A proline at the start of a helix, flanked by an asparagine and a valine, marked the site on the target, 2-dehydropantoate 2-reductase from Erysipelotrichaceae.

Target sequence: MNKEKIETVLVCGRGAVGMTMGDLFDAHLPKGNFAFLCDPPRARRYAKKPVQFNGEPKTYPVLASDDPNGFKADLVLFACKAYSLDEAIEQARPFIDDQTIFMSAINGISSEDKLMEAFPNNPVIHTIAQNMDARYDPKAQILQFTTRGELVFGPAKEELTSQADRVQALFDACQIPYIRSQSILLDQYRKLMFNCGINQVCAAYQATYGDVAKNPVLNQIFRQAMEEARTVLAAMGEDPGRKSLENWCYKVGTFDPDSMPSMAQDVLHQRPVELELFSGTVVPKAHTLHIPVPVLEDLMDRIEKRVSEYSNL

Starting minibinder, 67 residues: MSVEEVLNRLEKEGVAPAAAYIAKAVIENPEKLIEQTEKLEVPEEFKERKERILKSAKIVRELLKSR

Folding the sequences together gives this model.
């Protein structure tokens, strides 16, 4: 056997994505081979109080960032908020070695670049978390979902194929729902194009999927936001495609018409938003490339205004 | 037939599937569309389009009342 088995897993971030996947790692890895990583105050709180996981009380192994206890991770999955990633990277350093594989379930396209910069000699396997309906109330520690979702992953370069094979074997052993992508960067670009439209239009206008599908003005703003993102992404290396854009225009009409995507829900509930993942990524690149993106800029400004009205930061 | 294959066929025929959903929504409830659209603060590039859509929805509303 030419491949080393992944035996130890560390998950950074105990939100909806982190827990839905960490639960499976905990259930299928030998005792002591899985943990969540967090700062020392959170580690103490999490150790004392179970989470209500679809109505059942559960506790999970937790490691404090200042007490590695000899744990070395074969794989680290980052499932934290984007604005917490830099801190999570520093917290993980005592737990890794030169063989550790890094994955990120954070939306957008920038988190893997940050991981490659922080860990230039380690493999990074590009990842998308999708098809999840999990909701987590951190104050009540209640997690509920109907659909656990799945991880889409793949090697961004051919030389990472053997590392992606090791990840796939781990996911099979832990019954992680996954799709092995033939072109993970294209899949990320297609998802980013969609989220630049749907997440930001719904957040800016406090609109539902049904509103965007049926109101001609909102639909045209949504379409133009995606076209601007597509143009920038094409100039960066891979065109998501006009067919993918048209497919998303159709698909938004098939979603629950009364539901909202996550950024719109964050605004509705007066939470911090992850705007840096969408316009915050695409707009600076558009400026460098001299590509006009007026709708993306307008959406970003509207969302920032809404956030400033409830955030005293 | 996949969603992409349907979209390719409709594009070849000159019909965008999303346009069909929008047309249906205008016919079904023009009053709701008028109310929603009047409240939208849109970028400068969309102000003329917003006005045309409002005018069309108001015409449809009046035609439906007469029938």
């Amino acid at each position: 056997m030419n491949k080393e088995k992944i035996e130890t897993v560390l998950v950074c971030g105990r939100g909806a994505v982190g827990m839905t996947m960490g639960d499976l790692f905990d259930a299928h890895l030998p005792k002591g081979n899985f943990a969540f990583l967090c700062d020392p105050p959170r580690a103490r709180r999490y150790a004392k109080k179970p989470v209500q996981f679809n109505g059942e009380p559960k506790t999970y192994p937790v490691l404090a960032s200042d007490d590695p206890n000899g744990f070395k991770a074969d794989l680290v999955l980052f499932a934290c908020k984007a604005y917490s990633l830099d801190e999570a990277i520093e917290q993980a350093r005592p737990f890794i070695d030169d063989q550790t594989i890094f994955m990120s379930a954070i939306n957008g396209i920038s988190s893997e670049d940050k991981l490659m910069e922080a860990f230039p000699n380690n493999p990074v396997i590009h990842t998308i978390a999708q098809n999840m309906d999990a909701r987590y109330d951190p104050k009540a520690q209640i997690l509920q979902f109907t659909t656990r979702g799945e991880l889409v992953f793949g090697p961004a370069k051919e030389e990472l194929t053997s590392q992606a094979d090791r990840v796939q074997a781990l996911f099979d052993a832990c019954q992680i729902p996954y799709i092995r992508s033939q072109s993970i960067l294209l899949d990320q670009y297609r998802k980013l194009m969609f989220n630049c439209g749907i997440n930001q239009v719904c957040a800016a206008y406090q609109a539902t999927y049904g509103d965007v599908a049926k109101n001609p003005v909102l639909n045209q703003i949504f379409r133009q936001a995606m076209e601007e993102a597509r143009t920038v992404l094409a100039a960066m290396g891979e065109d998501p495609g006009r067919k993918s854009l048209e497919n998303w225009c159709y698909k938004v009409g098939t979603f629950d018409p009364d539901s909202m995507p996550s950024m719109a829900q964050d605004v509705l509930h007066q939470r911090p938003v992850e705007l840096e993942l969408f316009s915050g990524t695409v707009v600076p690149k558009a400026h460098t490339l001299h590509i006009p993106v007026p709708v993306l800029e307008d959406l970003m400004d509207r969302i920032e205004k809404r956030v400033s009205e409830y955030s005293n930061l | 037939m996949s969603v992409e294959e349907v979209l390719n066929r409709l594009e070849k025929e000159g019909v965008a599937p999303a346009a069909a959903y929008i047309a249906k929504a205008v016919i079904e409830n023009p009053e709701k569309l008028i109310e929603q659209t009047e409240k939208l603060e849109v970028p400068e590039e969309f102000k003329e389009r917003k006005e045309r859509i409002l005018k069309s929805a108001k015409i449809v509303r009046e035609l439906l009342k007469s029938r």

That proline, target P216, lay against binder I22, L33 and I53, while a binder loop carrying L40 and F46 covered the neighboring surface. Below, residues numbered above 200 are the target's and the rest are the binder's. All structures and outcomes were computed, and no binding was measured experimentally.

## Step 1: positions 25 and 47

Swapping A to K at position 25 together with K to E at position 47 was strongly disfavored by the calculation. A25 had grazed target K214, and K47 had no stable partner. Afterwards the binder could not be placed reliably. Repulsion between K25 and K214 was plausible, but neither swap was tested alone.

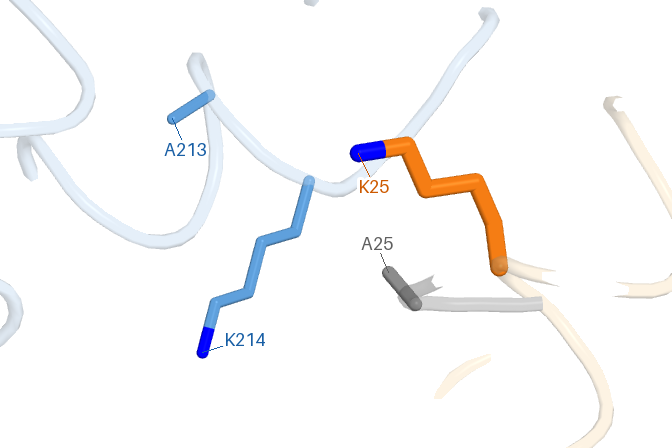
A to K at position 25, with the old side chain gray, the new one orange, and target A213 and K214 blue. Each close-up shows one of several predicted models, with close polar atoms joined by dashes; the text follows the consensus of the predictions, so the two can differ.

## Step 2: position 20

With A to I at position 20, the modelled interface improved, and this design became the current lead. Neither side chain, in helix 2, touched the target consistently, so the contacts did not explain the gain.

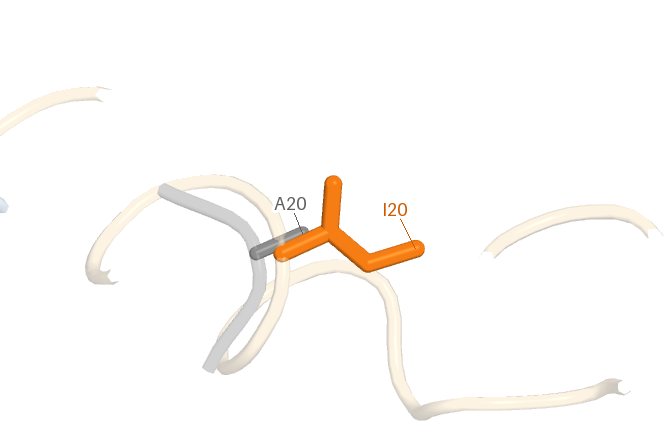
A to I at position 20, with no target residue near enough to draw.

## Step 3: position 46

The calculation disfavored F to L at position 46. The loop phenylalanine had spanned target Q220, I221, Q224 and V295, whereas leucine reached only I221. Binder Q36 also lost its hydrogen bond to N215. These losses may have outweighed gains elsewhere, including a salt bridge from E41 to R302.

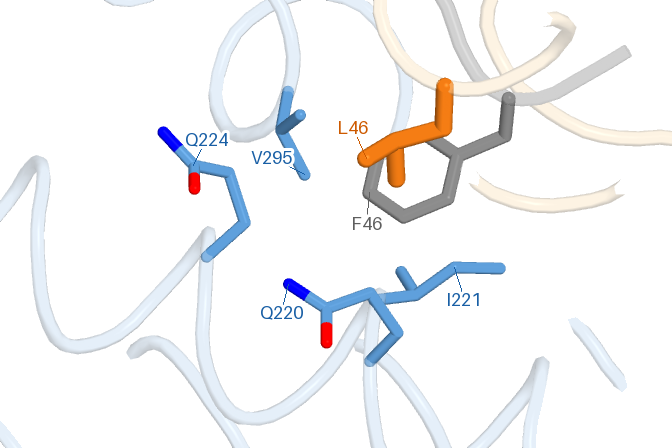
F to L at position 46, beside target Q220, I221, Q224 and V295.

## Step 4: position 36

The modelled interface deteriorated with Q to S at position 36. From helix 3, glutamine had hydrogen-bonded to target D211 and N215. Serine kept only the N215 bond, probably being too short to bridge both.

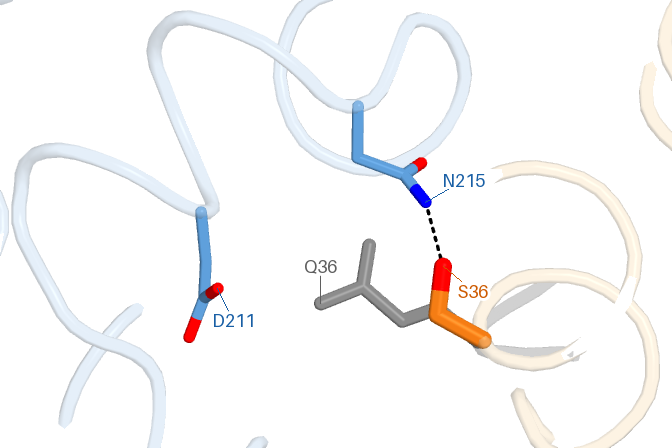
Q to S at position 36, with target D211 and N215.

## Step 5: position 40

Swapping L to F at position 40 was disfavored. Both loop side chains rested against target Y205, V217 and L218, and binder Y21 gained contact with G253. The rigid ring may have fitted this hydrophobic patch less well than leucine.

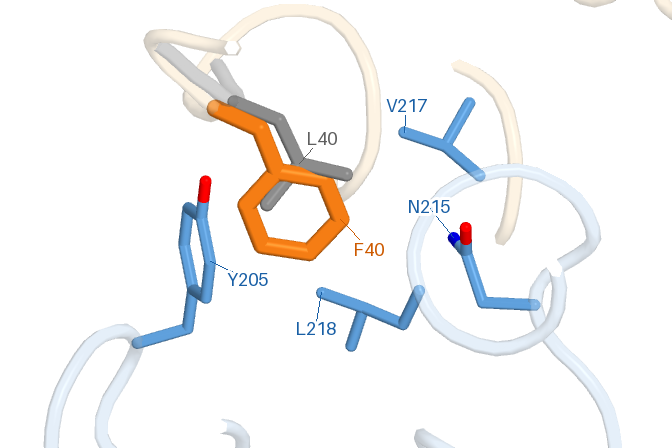
L to F at position 40, among target Y205, N215, V217 and L218.

## Step 6: position 21

Y to H at position 21 left the modelled interface essentially unchanged, and the swap was not kept. The helix 2 tyrosine had lain against target A213 and K214, which histidine only brushed. Binder E45 also came near the like-charged E228, without an evident net cost.

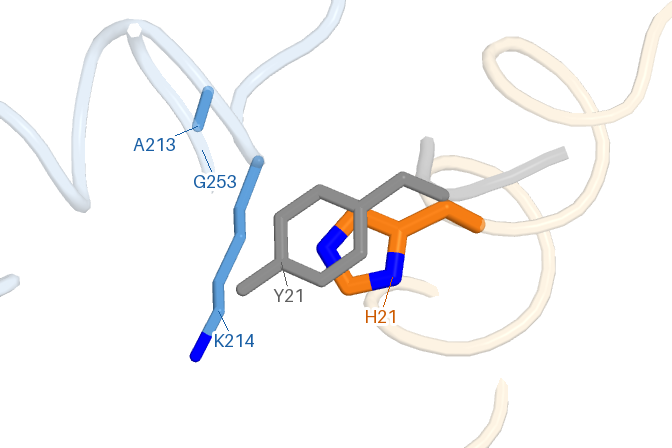
Y to H at position 21, near target A213, K214 and G253.

## Step 7: position 46

With F to Y at position 46, the modelled interface deteriorated. Tyrosine retained target Q220 and I221 but lost Q224 and V295, suggesting that its hydroxyl was poorly accommodated and shifted the ring.

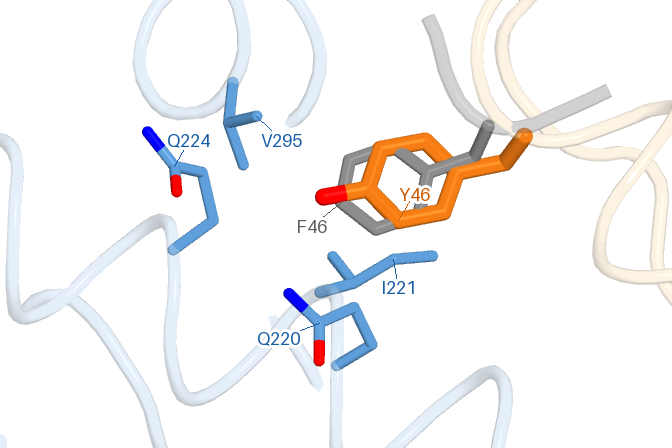
F to Y at position 46, with target Q220, I221, Q224 and V295.

## Step 8: positions 33 and 46

The calculation favored L to A at position 33 combined with F to L at position 46, and both entered the current lead. In helix 3, A33 only skimmed target N215, where leucine had packed. L46 held Q220 and I221 but gave up Q224 and V295. Binder V42 gained I221 and P43 gained I221 and V295, although hydrogen bonds from Q36 to D211 and T37 to N215 disappeared.

Because L46 alone had been disfavored, A33 made the difference in this pairing, perhaps by letting the loop settle closer. Its effect without L46 was untested.

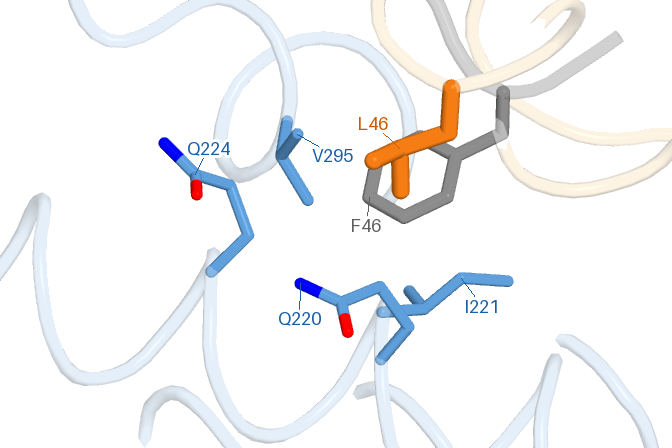
F to L at position 46 in the paired swap, with target Q220, I221, Q224 and V295.

## Step 9: position 22

I to D at position 22 made the modelled interface deteriorate sharply. Isoleucine had covered target P216 and N219, while aspartate found no lasting partner. Along helix 2, binder P17, A18 and A25 lost Y250, C249 and K214, respectively. Replacing a nonpolar anchor with a charge apparently loosened the helix from the target.

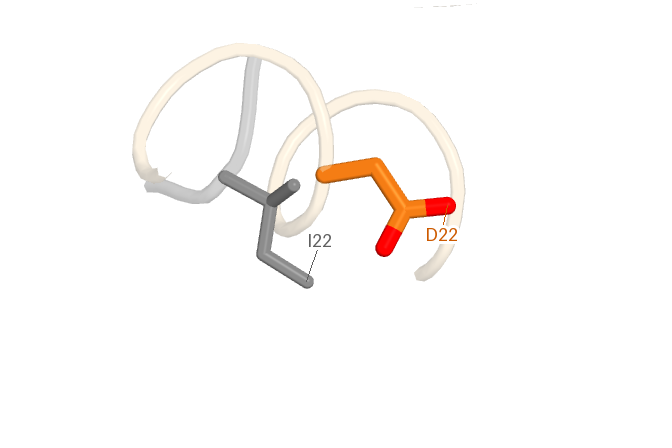
I to D at position 22, with the old binder overlaid on the new pose and no target residue near enough to draw.

## Step 10: position 40

L to M at position 40 was disfavored by the calculation. Methionine still met target Y205, V217 and L218, but the binder's E41 backbone lost its hydrogen bond to R302, and K50 left V217. The more flexible side chain may have braced the loop less well.

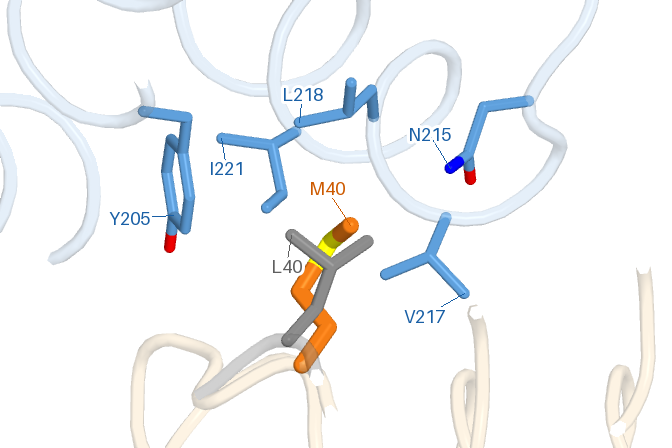
L to M at position 40, among target Y205, N215, V217, L218 and I221.

## Step 11: position 40

The modelled interface deteriorated greatly with L to Q at position 40. Glutamine kept leucine's partners, but the contacts lost with methionine were lost again, as was that of binder V26 with P216. Burying a polar amide in a hydrophobic patch probably accounted for the larger penalty.

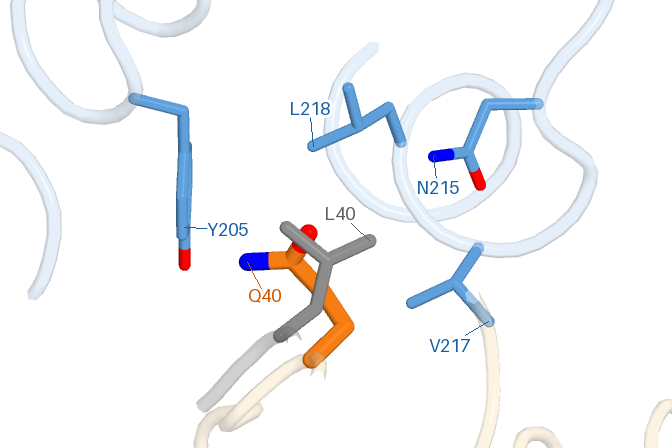
L to Q at position 40, among target Y205, N215, V217 and L218.

## Step 12: position 18

The calculation strongly disfavored A to V at position 18. The helix 2 alanine had touched target C249, and valine touched Y250 as well. The contacts did not explain so large a drop, though crowding or valine's weaker helix preference could have contributed.

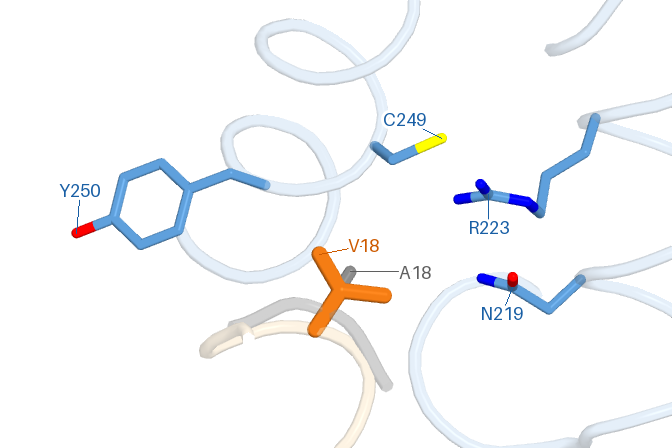
A to V at position 18, near target N219, R223, C249 and Y250.

## Step 13: position 50

Swapping K to F at position 50 was disfavored. The helix 4 lysine had lain on target V217, and phenylalanine added Q220 and I221. Meanwhile, helix 2 traded contacts: P17 moved from Y250 to E246, and Y21 gained P216 and a hydrogen bond to the A213 backbone, but A18 lost C249 and I22 lost N219. The added bulk may have tilted the binder.

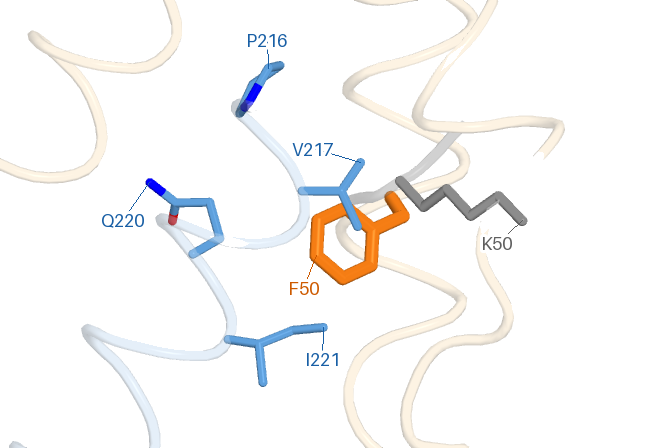
K to F at position 50, with target P216, V217, Q220 and I221.

## Step 14: position 57

The modelled interface improved with A to L at position 57, and the swap was kept. Alanine in helix 4 had made no consistent contact, whereas leucine reached target P216, plausibly extending the nonpolar cover over its ring. Hydrogen bonds formed from binder T37 to N215 and from the V42 backbone to R302, although V26 lost P216.

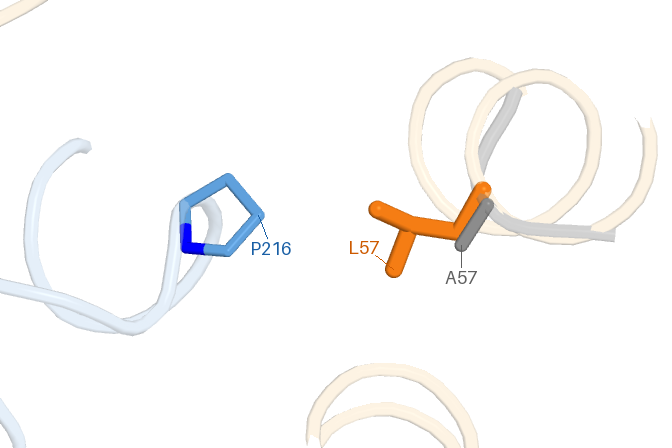
A to L at position 57, beside target P216.

## The resulting design

The best design carried I20, A33, L46 and L57. The calculation strongly favored it over the start and predicted its interface with confidence.

Final sequence: MSVEEVLNRLEKEGVAPAAIYIAKAVIENPEKAIEQTEKLEVPEELKERKERILKSLKIVRELLKSR

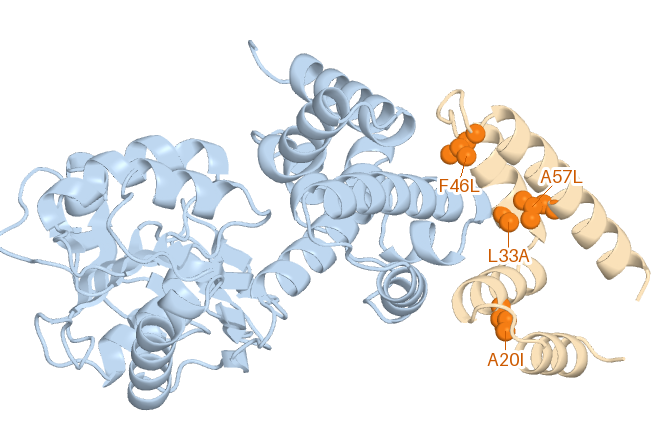
The final complex, with the target pale blue, the binder pale orange, and side chains that differ from the start as orange spheres.

The predictions favored aliphatic side chains around target P216, supplied by binder I22, I53 and L57, and leucine at position 40 against Y205, V217 and L218. Loop residues V42, P43 and L46 covered I221, with L46 favored only alongside A33. Hydrogen bonds bordered this core, from Q36 to D211, T37 to N215, R49 to Q220, and the loop backbone to Y205 and R302.

The predictions weighed most heavily against aspartate at binder position 22, glutamine at 40, valine in place of the small A18, and K25 paired with E47. They also disfavored a short serine at 36, methionine at 40, tyrosine at 46, and phenylalanine at 40 or 50, even where a larger side chain touched more of the target.